Nanobody variants against a tail assembly protein

Target, a tail assembly protein: MTEDVIVKMEDMRTLRYCSRGVREFFERHNLDYSSFLQHGISGKELLSASGNDAMAAAAVEVAHGRKQ

Starting nanobody (VHH), numbered sequentially along the chain: EVQLVESGGGVVQPGGSLRLSCAASGFTISKNLMYWYRQAAGIERELIASITSYGLIGYVDSVKGRFTISRDNSENTMYLQMNSLRAEDTGLYYCAALIIDRSTGGYTEYWGQGTLVTVSS

Computed backbone of the complex, before any changes:
Amino acid sequence: MTEDVIVKMEDMRTLRYCSRGVREFFERHNLDYSSFLQHGISGKELLSASGNDAMAAAAVEVAHGRKQ
Amino acid sequence: EVQLVESGGGVVQPGGSLRLSCAASGFTISKNLMYWYRQAAGIERELIASITSYGLIGYVDSVKGRFTISRDNSENTMYLQMNSLRAEDTGLYYCAALIIDRSTGGYTEYWGQGTLVTVSS
Repeated sequence: MTEDVIVKMEDMRTLRYCSRGVREFFERHNLDYSSFLQHGISGKELLSASGNDAMAAAAVEVAHGRKQ
Repeated sequence: EVQLVESGGGVVQPGGSLRLSCAASGFTISKNLMYWYRQAAGIERELIASITSYGLIGYVDSVKGRFTISRDNSENTMYLQMNSLRAEDTGLYYCAALIIDRSTGGYTEYWGQGTLVTVSS
């Protein structure tokens, strides 16, 4: 698709996901929520681990629109 | 002015199919993040399908293999094809767009009115 991007919690908040919902998503997909809060997660990793979940796809778009 | 107009909801038996439409005006769907939410009774609304400006498509696990999001850029319309419907798919279905508001530099979310899908025997 496009070059990789780091997805951060602010991208989830733009989509109006609450912290609990994001934590449950990470737990469901065996992703490290604490690491995400501190460092973000690559968009490619988020999509791969979640099997192209709707939230992951949307978050990657939001992160691309956010200037790094 | 941005508008999203949904159609295609109705009552269907388990195993049945419906196609939802979301006609957009005031912006170009192919240049923006478009998505579908649903809200069942007693549950927080759920982001079930999304299509990005780059054509990346995502689904929530519970609908993968059964639902297909698509868009027709010439009609500026997004679709959600729903197959193999189950009772738990019952709810209000909303289309939405996240658009950059150039006056503020932030994202603004726009919603349709919602269309009811009922899956019952």

All structures and binding outcomes here are computational predictions, and none comes from an assay.

1. Let's talk about S103Y. It is predicted to leave binding to the target about the same. Binder position 103 lies in CDR3, and neither the small serine nor the larger tyrosine keeps a consistent contact there. Elsewhere, the mutant gains packing of binder Arg45, Tyr54 and Leu98 against target Arg16, Met1 and Thr14, respectively, with no evident benefit. The starting design remains the parent sequence.

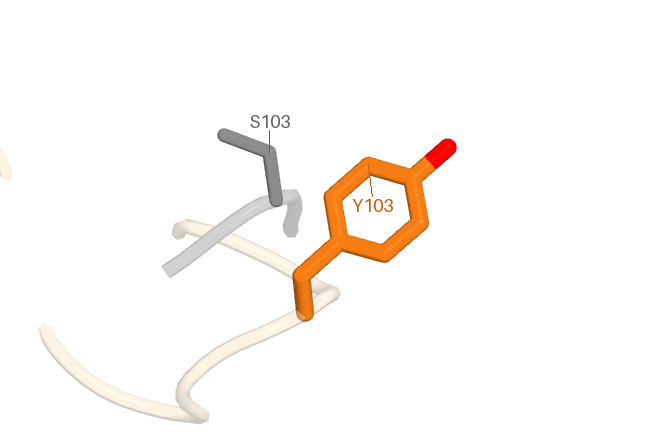
S103Y, with the old binder laid onto the new pose, the old side chain gray and the new one orange; target residues, blue in these close-ups, are too distant to appear here. These views use one predicted model apiece and draw its polar contacts as dashes; the discussion ignores those that don't recur across predictions.

2. Computed for I57H: weaker binding to the target. In the parent sequence, CDR2 residue Ile57 only grazes target Asn52, yet the histidine mutant cannot be placed reliably on the target. So slight a contact does not explain the loss, although the branched, nonpolar isoleucine may help support the shape of CDR2. Ile57 stays.

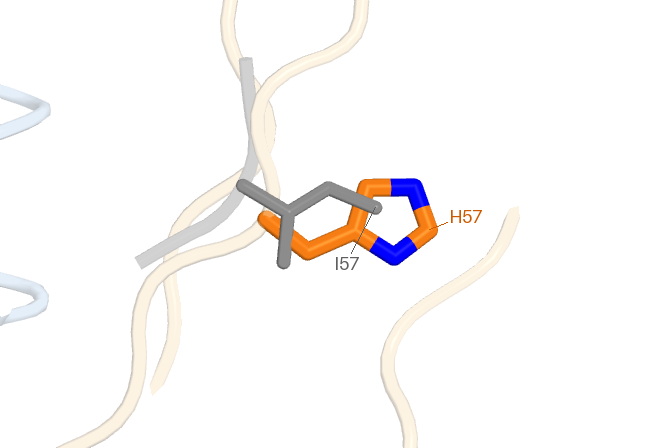
I57H, with no target residue near enough to be drawn.

3. Y59N weakens predicted binding to the target. Binder Tyr59, in CDR2, forms backbone-to-backbone hydrogen bonds with target Asn52 and Ala54, while the mutant has no well-defined binding mode. Asparagine offers the same backbone groups, so the effect is probably indirect: the tyrosine side chain may hold this stretch in the shape needed for pairing. The substitution is dropped.

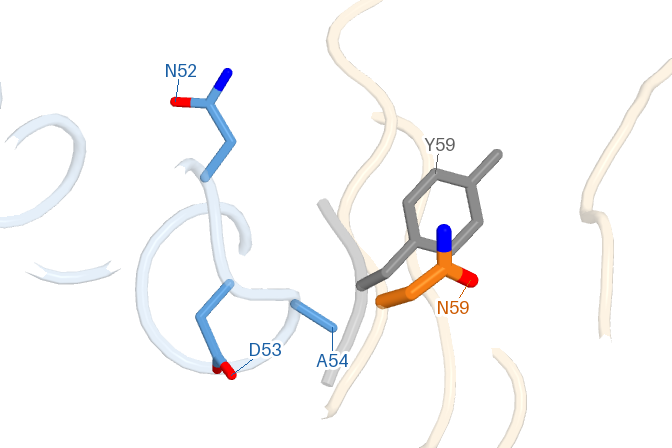
Y59N beside target Asn52, Asp53 and Ala54.

4. Let's talk about Y54F. It helps binding to the target in the model. Binder Tyr54, in CDR2, rests against target Thr2 and His64. Phenylalanine keeps the His64 contact and meets target Met1 and Glu61 in place of Thr2, while binder Leu56 gains packing against target Val60. Removing the hydroxyl may let the ring settle against the nonpolar parts of these side chains without having to shield a polar group from water. Y54F enters the parent sequence.

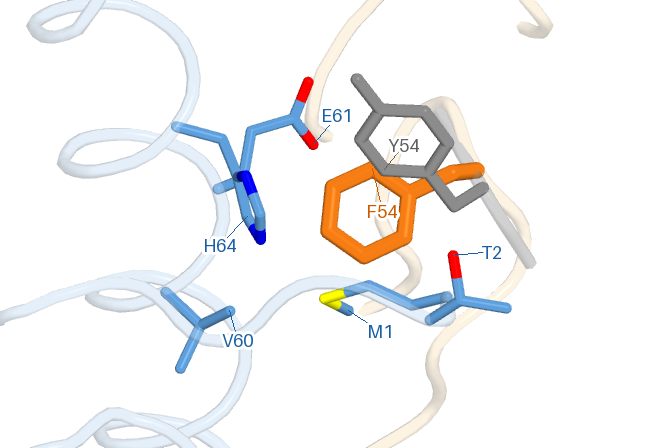
Y54F among target Met1, Thr2, Val60, Glu61 and His64.

5. Computed for L33I: much weaker binding to the target. Binder Leu33, in CDR1, lies against Ala58 and Glu61 on a target helix, and with isoleucine the placement of the binder becomes uncertain. The two side chains match in size and are both nonpolar, but isoleucine branches closer to the backbone. Shape therefore seems to matter here, beyond hydrophobicity alone. Leu33 stays.

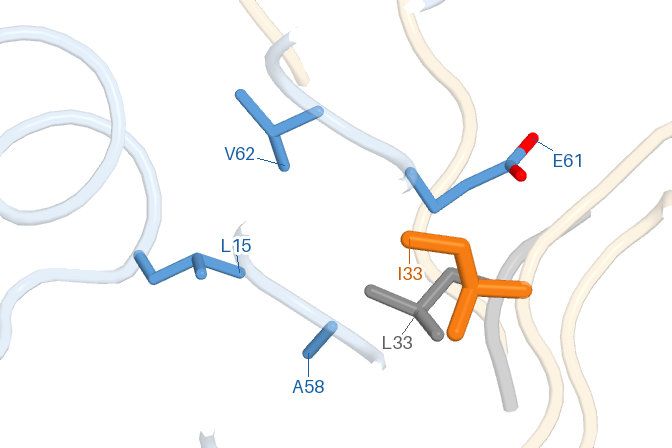
L33I with target Leu15, Ala58, Glu61 and Val62.

6. L56Q sharply weakens predicted binding to the target. In the parent sequence, CDR2 residue Leu56 nestles against target Leu47, Ala57 and Val60, a nonpolar patch formed by helical residues. The mutant yields no convincing complex. Glutamine would bring an amide to side chains that cannot hydrogen-bond with it, a likely reason for the loss. The parent sequence is unchanged.

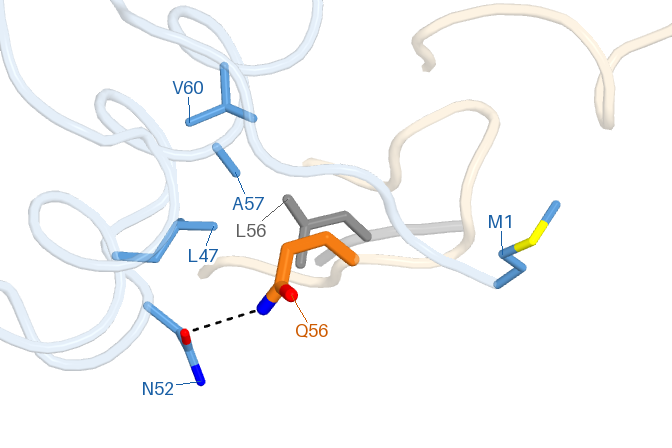
L56Q with target Met1, Leu47, Asn52, Ala57 and Val60.

7. Let's talk about L56E. It is predicted to hurt binding to the target badly. The packing of binder Leu56 against target Leu47, Ala57 and Val60 again gives way to an unresolved binding mode. Burying a carboxylate is generally costly, but neutral glutamine also does poorly, so the shared problem appears to be polarity where a hydrocarbon fits. Leu56 is kept.

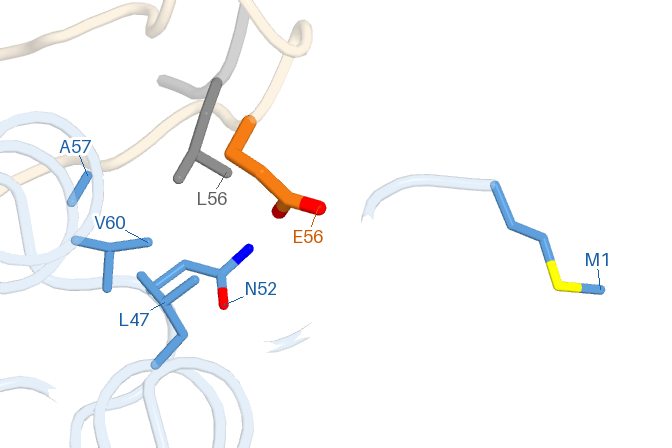
L56E with target Met1, Leu47, Asn52, Ala57 and Val60.

8. Computed for S50N: far weaker binding to the target. Binder Ser50, in CDR2, sits against target Ala54 and hydrogen-bonds to its backbone. With asparagine, no dependable arrangement of the two chains emerges. Asparagine can also form hydrogen bonds, but its larger side chain probably cannot fit so close to the target backbone. Ser50 stays.

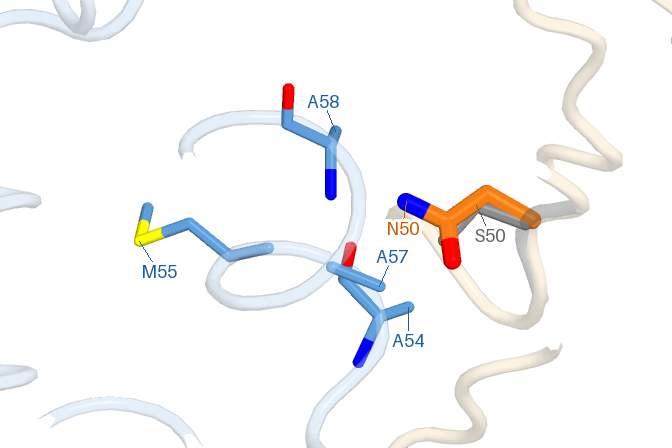
S50N laid onto the earlier design's pose, with target Ala54, Met55, Ala57 and Ala58.

9. Y59I greatly weakens modelled binding to the target. The parent sequence pairs the backbone of its Tyr59 with target Asn52 and Ala54, whereas the mutant has no settled position on the target. Neither polar asparagine nor nonpolar isoleucine stands in for tyrosine, which suggests that its aromatic side chain supports the local structure. The backbone contacts do not explain why isoleucine fares worse. Tyr59 is kept.

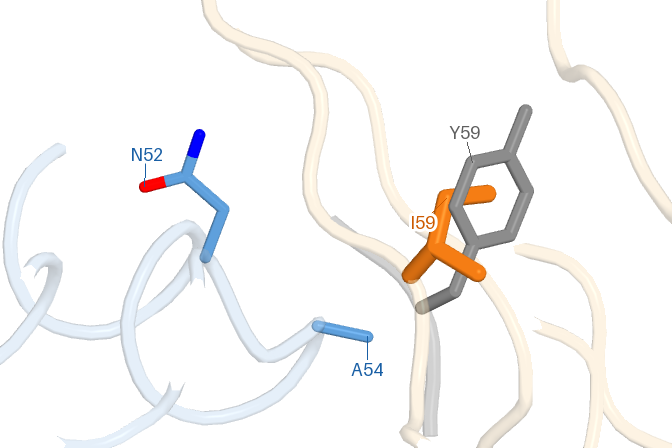
Y59I beside target Asn52 and Ala54.

10. Let's talk about G58N. It is expected to hurt binding to the target. Binder Gly58, in CDR2, lightly brushes target Asn52, Asp53, Ala54 and Ala57. The mutant docks differently, with its Asn58 only skimming target Gly65. Having no side chain may be what allows glycine to bring CDR2 so near the target in the original arrangement. The substitution is dropped.

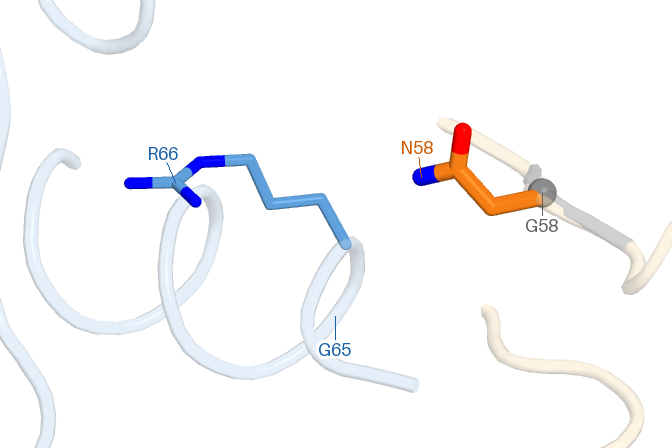
G58N, with the old binder laid onto the new pose and target Gly65 and Arg66 drawn.

11. Computed for G58L: much weaker binding to the target. The binder again shifts, exchanging the light contacts of its Gly58 around target Asn52 and Ala54 for a glancing contact between its Leu58 and target Gly65. Since a polar and a nonpolar side chain both displace the binder, lack of room or a need for glycine's backbone flexibility is the likely cause. Gly58 stays.

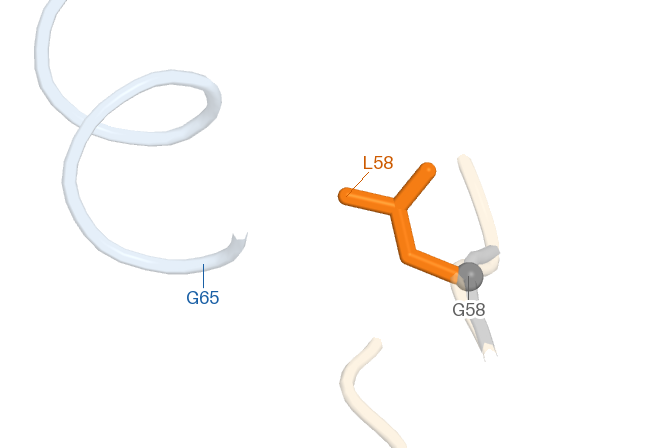
G58L, with the old binder laid onto the new pose and target Gly65 drawn.

12. S53Y severely weakens predicted binding to the target. Binder Ser53, in CDR2, hydrogen-bonds to target Glu61 through both its backbone and its side chain. The tyrosine mutant gives no trustworthy docking. Tyrosine also has a hydroxyl, but carries it at the far end of a bulky ring, presumably too far out to reproduce this compact grip on the glutamate. Ser53 is kept.

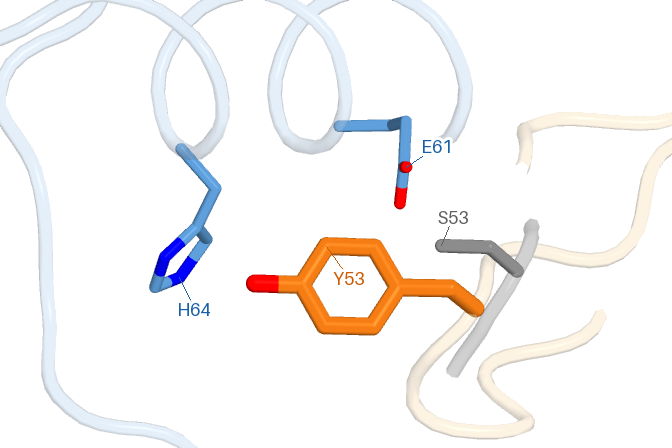
S53Y near target Glu61 and His64.

13. Let's talk about F54L. It hurts computed binding to the target by a wide margin. Binder Phe54 lies against target Met1, Glu61 and His64, and with leucine the complex is poorly defined. Leucine preserves nonpolar character but lacks the broad, flat face of phenylalanine and tyrosine, both of which support a defined complex. The position seems to need an aromatic ring, and Phe54 stays.

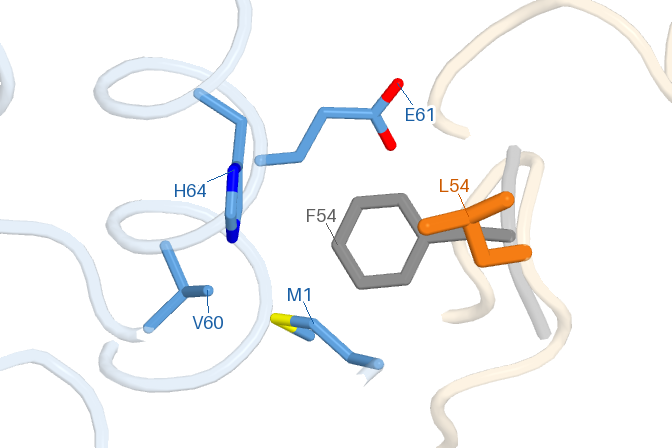
F54L laid onto the earlier design's pose, with target Met1, Val60, Glu61 and His64.

14. Computed for I100R: tighter binding to the target. Binder Ile100, in CDR3, has no persistent contact with the target, whereas arginine hydrogen-bonds to the backbone of target Gly65. Its long, flexible side chain ends in hydrogen-bond donors well suited to a backbone carbonyl, and this added link plausibly accounts for the gain. I100R joins Y54F in the parent sequence.

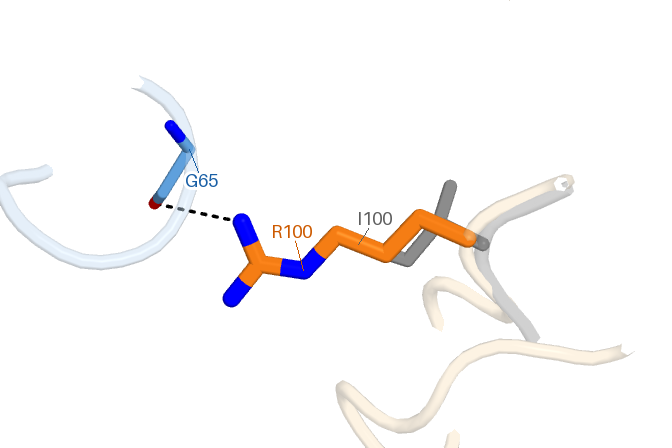
I100R beside target Gly65.

15. F54Y weakens predicted binding to the target. In the current parent sequence, Phe54 contacts target Val60, Glu61 and His64. The restored tyrosine lies against target Met1 and His64, and binder Leu56 loses its packing against target Val60. This mirrors mutant 4, now with binder Arg100 present, and supports the inference that the hydroxyl disturbs the seating of both the ring and the nearby leucine. Phe54 is kept.

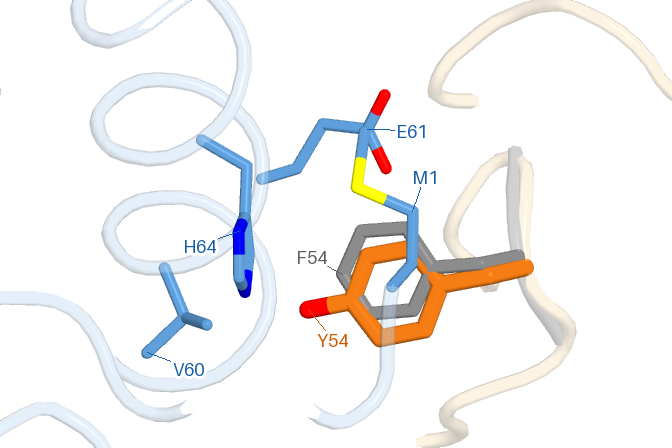
F54Y among target Met1, Val60, Glu61 and His64.

16. Let's talk about T52R. It is predicted to hurt binding to the target severely. Binder Thr52, in CDR2, fits against target Ala57 and Glu61, while the arginine mutant finds no clear binding mode. A positive charge near a glutamate might look attractive, but the space that a threonine fills against the helix is probably too small for arginine. The parent sequence is unchanged.

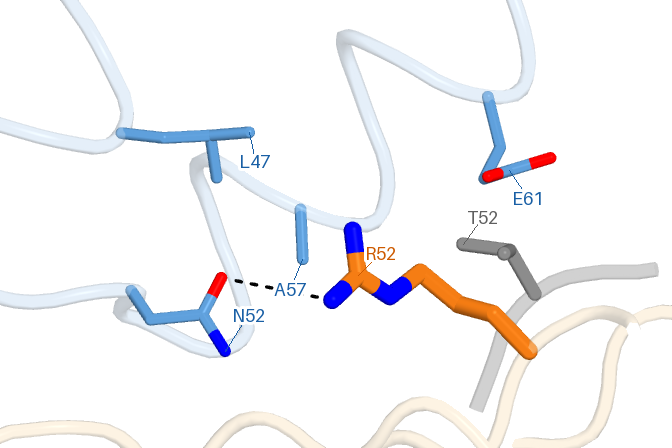
T52R with target Leu47, Asn52, Ala57 and Glu61.

17. Computed for I29V: tighter binding to the target. Binder position 29 lies in CDR1 and makes no lasting target contact as either isoleucine or valine. Elsewhere, binder Phe54 loses its packing against target Val60, so the contacts do not explain the gain. The slightly smaller side chain may alter how CDR1 sits within the nanobody. I29V is carried forward.

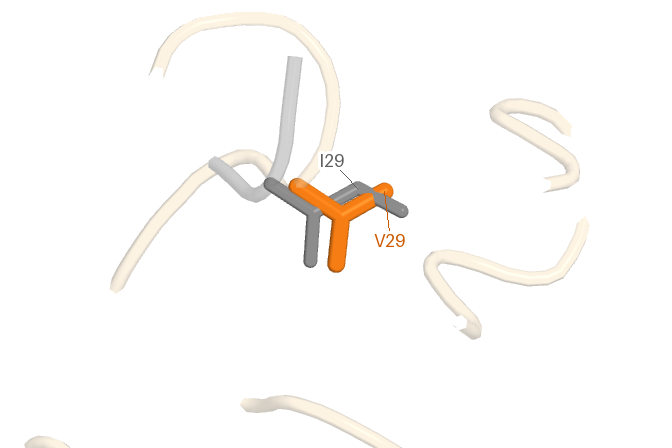
I29V, with no target residue near enough to be drawn.

The best design of the series combines I29V, Y54F and I100R. It has a well-defined modelled interface and is predicted to bind far better than the starting nanobody.

Final sequence: EVQLVESGGGVVQPGGSLRLSCAASGFTVSKNLMYWYRQAAGIERELIASITSFGLIGYVDSVKGRFTISRDNSENTMYLQMNSLRAEDTGLYYCAALIRDRSTGGYTEYWGQGTLVTVSS

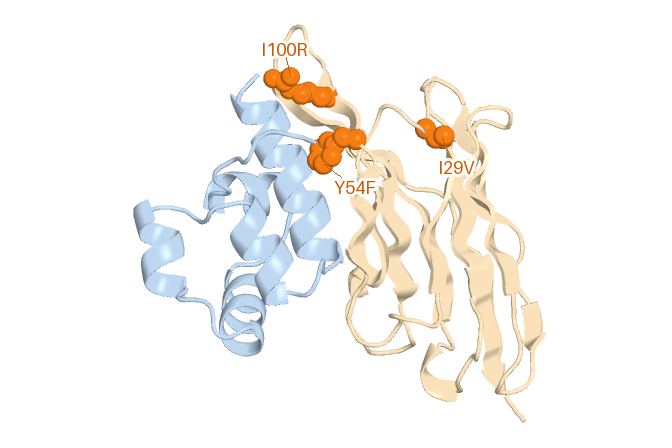
The whole final complex, with the target pale blue, the binder pale orange and the side chains that differ from the start shown as orange spheres.

The predictions favor a binder whose CDR2 fits closely against the target from the loop at Asn52 along the helix bearing Ala54, Ala57, Val60 and Glu61. Where the chains come close, compact binder residues do best: Ser50 bonds to the backbone of target Ala54, Thr52 rests on the helix, Ser53 grips target Glu61, and Gly58 appears to leave room for the approach. Nonpolar packing is sensitive to shape, favoring leucine at binder positions 33 and 56 and an aromatic ring without a hydroxyl at 54. Tyrosine is preferred at binder position 59, even though its hydrogen bonds to the target run through the backbone.

Beyond this core, the predictions favor arginine at binder position 100, reaching the backbone of target Gly65, and valine at 29, for reasons that remain unclear. Other modelled contacts are untested by substitution. Binder Leu47 lies against target Tyr17, Ala54 and Met55, and binder Lys64 bonds to the backbone of target Ser50 and Gly51. Binder Tyr107 meets target Thr14, and binder Glu109 forms a salt bridge with target Arg16.

The binder changes that the predictions disfavor are larger side chains at 50, 52, 53 and 58, polar or charged ones at 56, and loss of the ring at 54 or 59. Histidine at 57 also costs predicted binding, and even the conservative swap to isoleucine at 33 costs a great deal.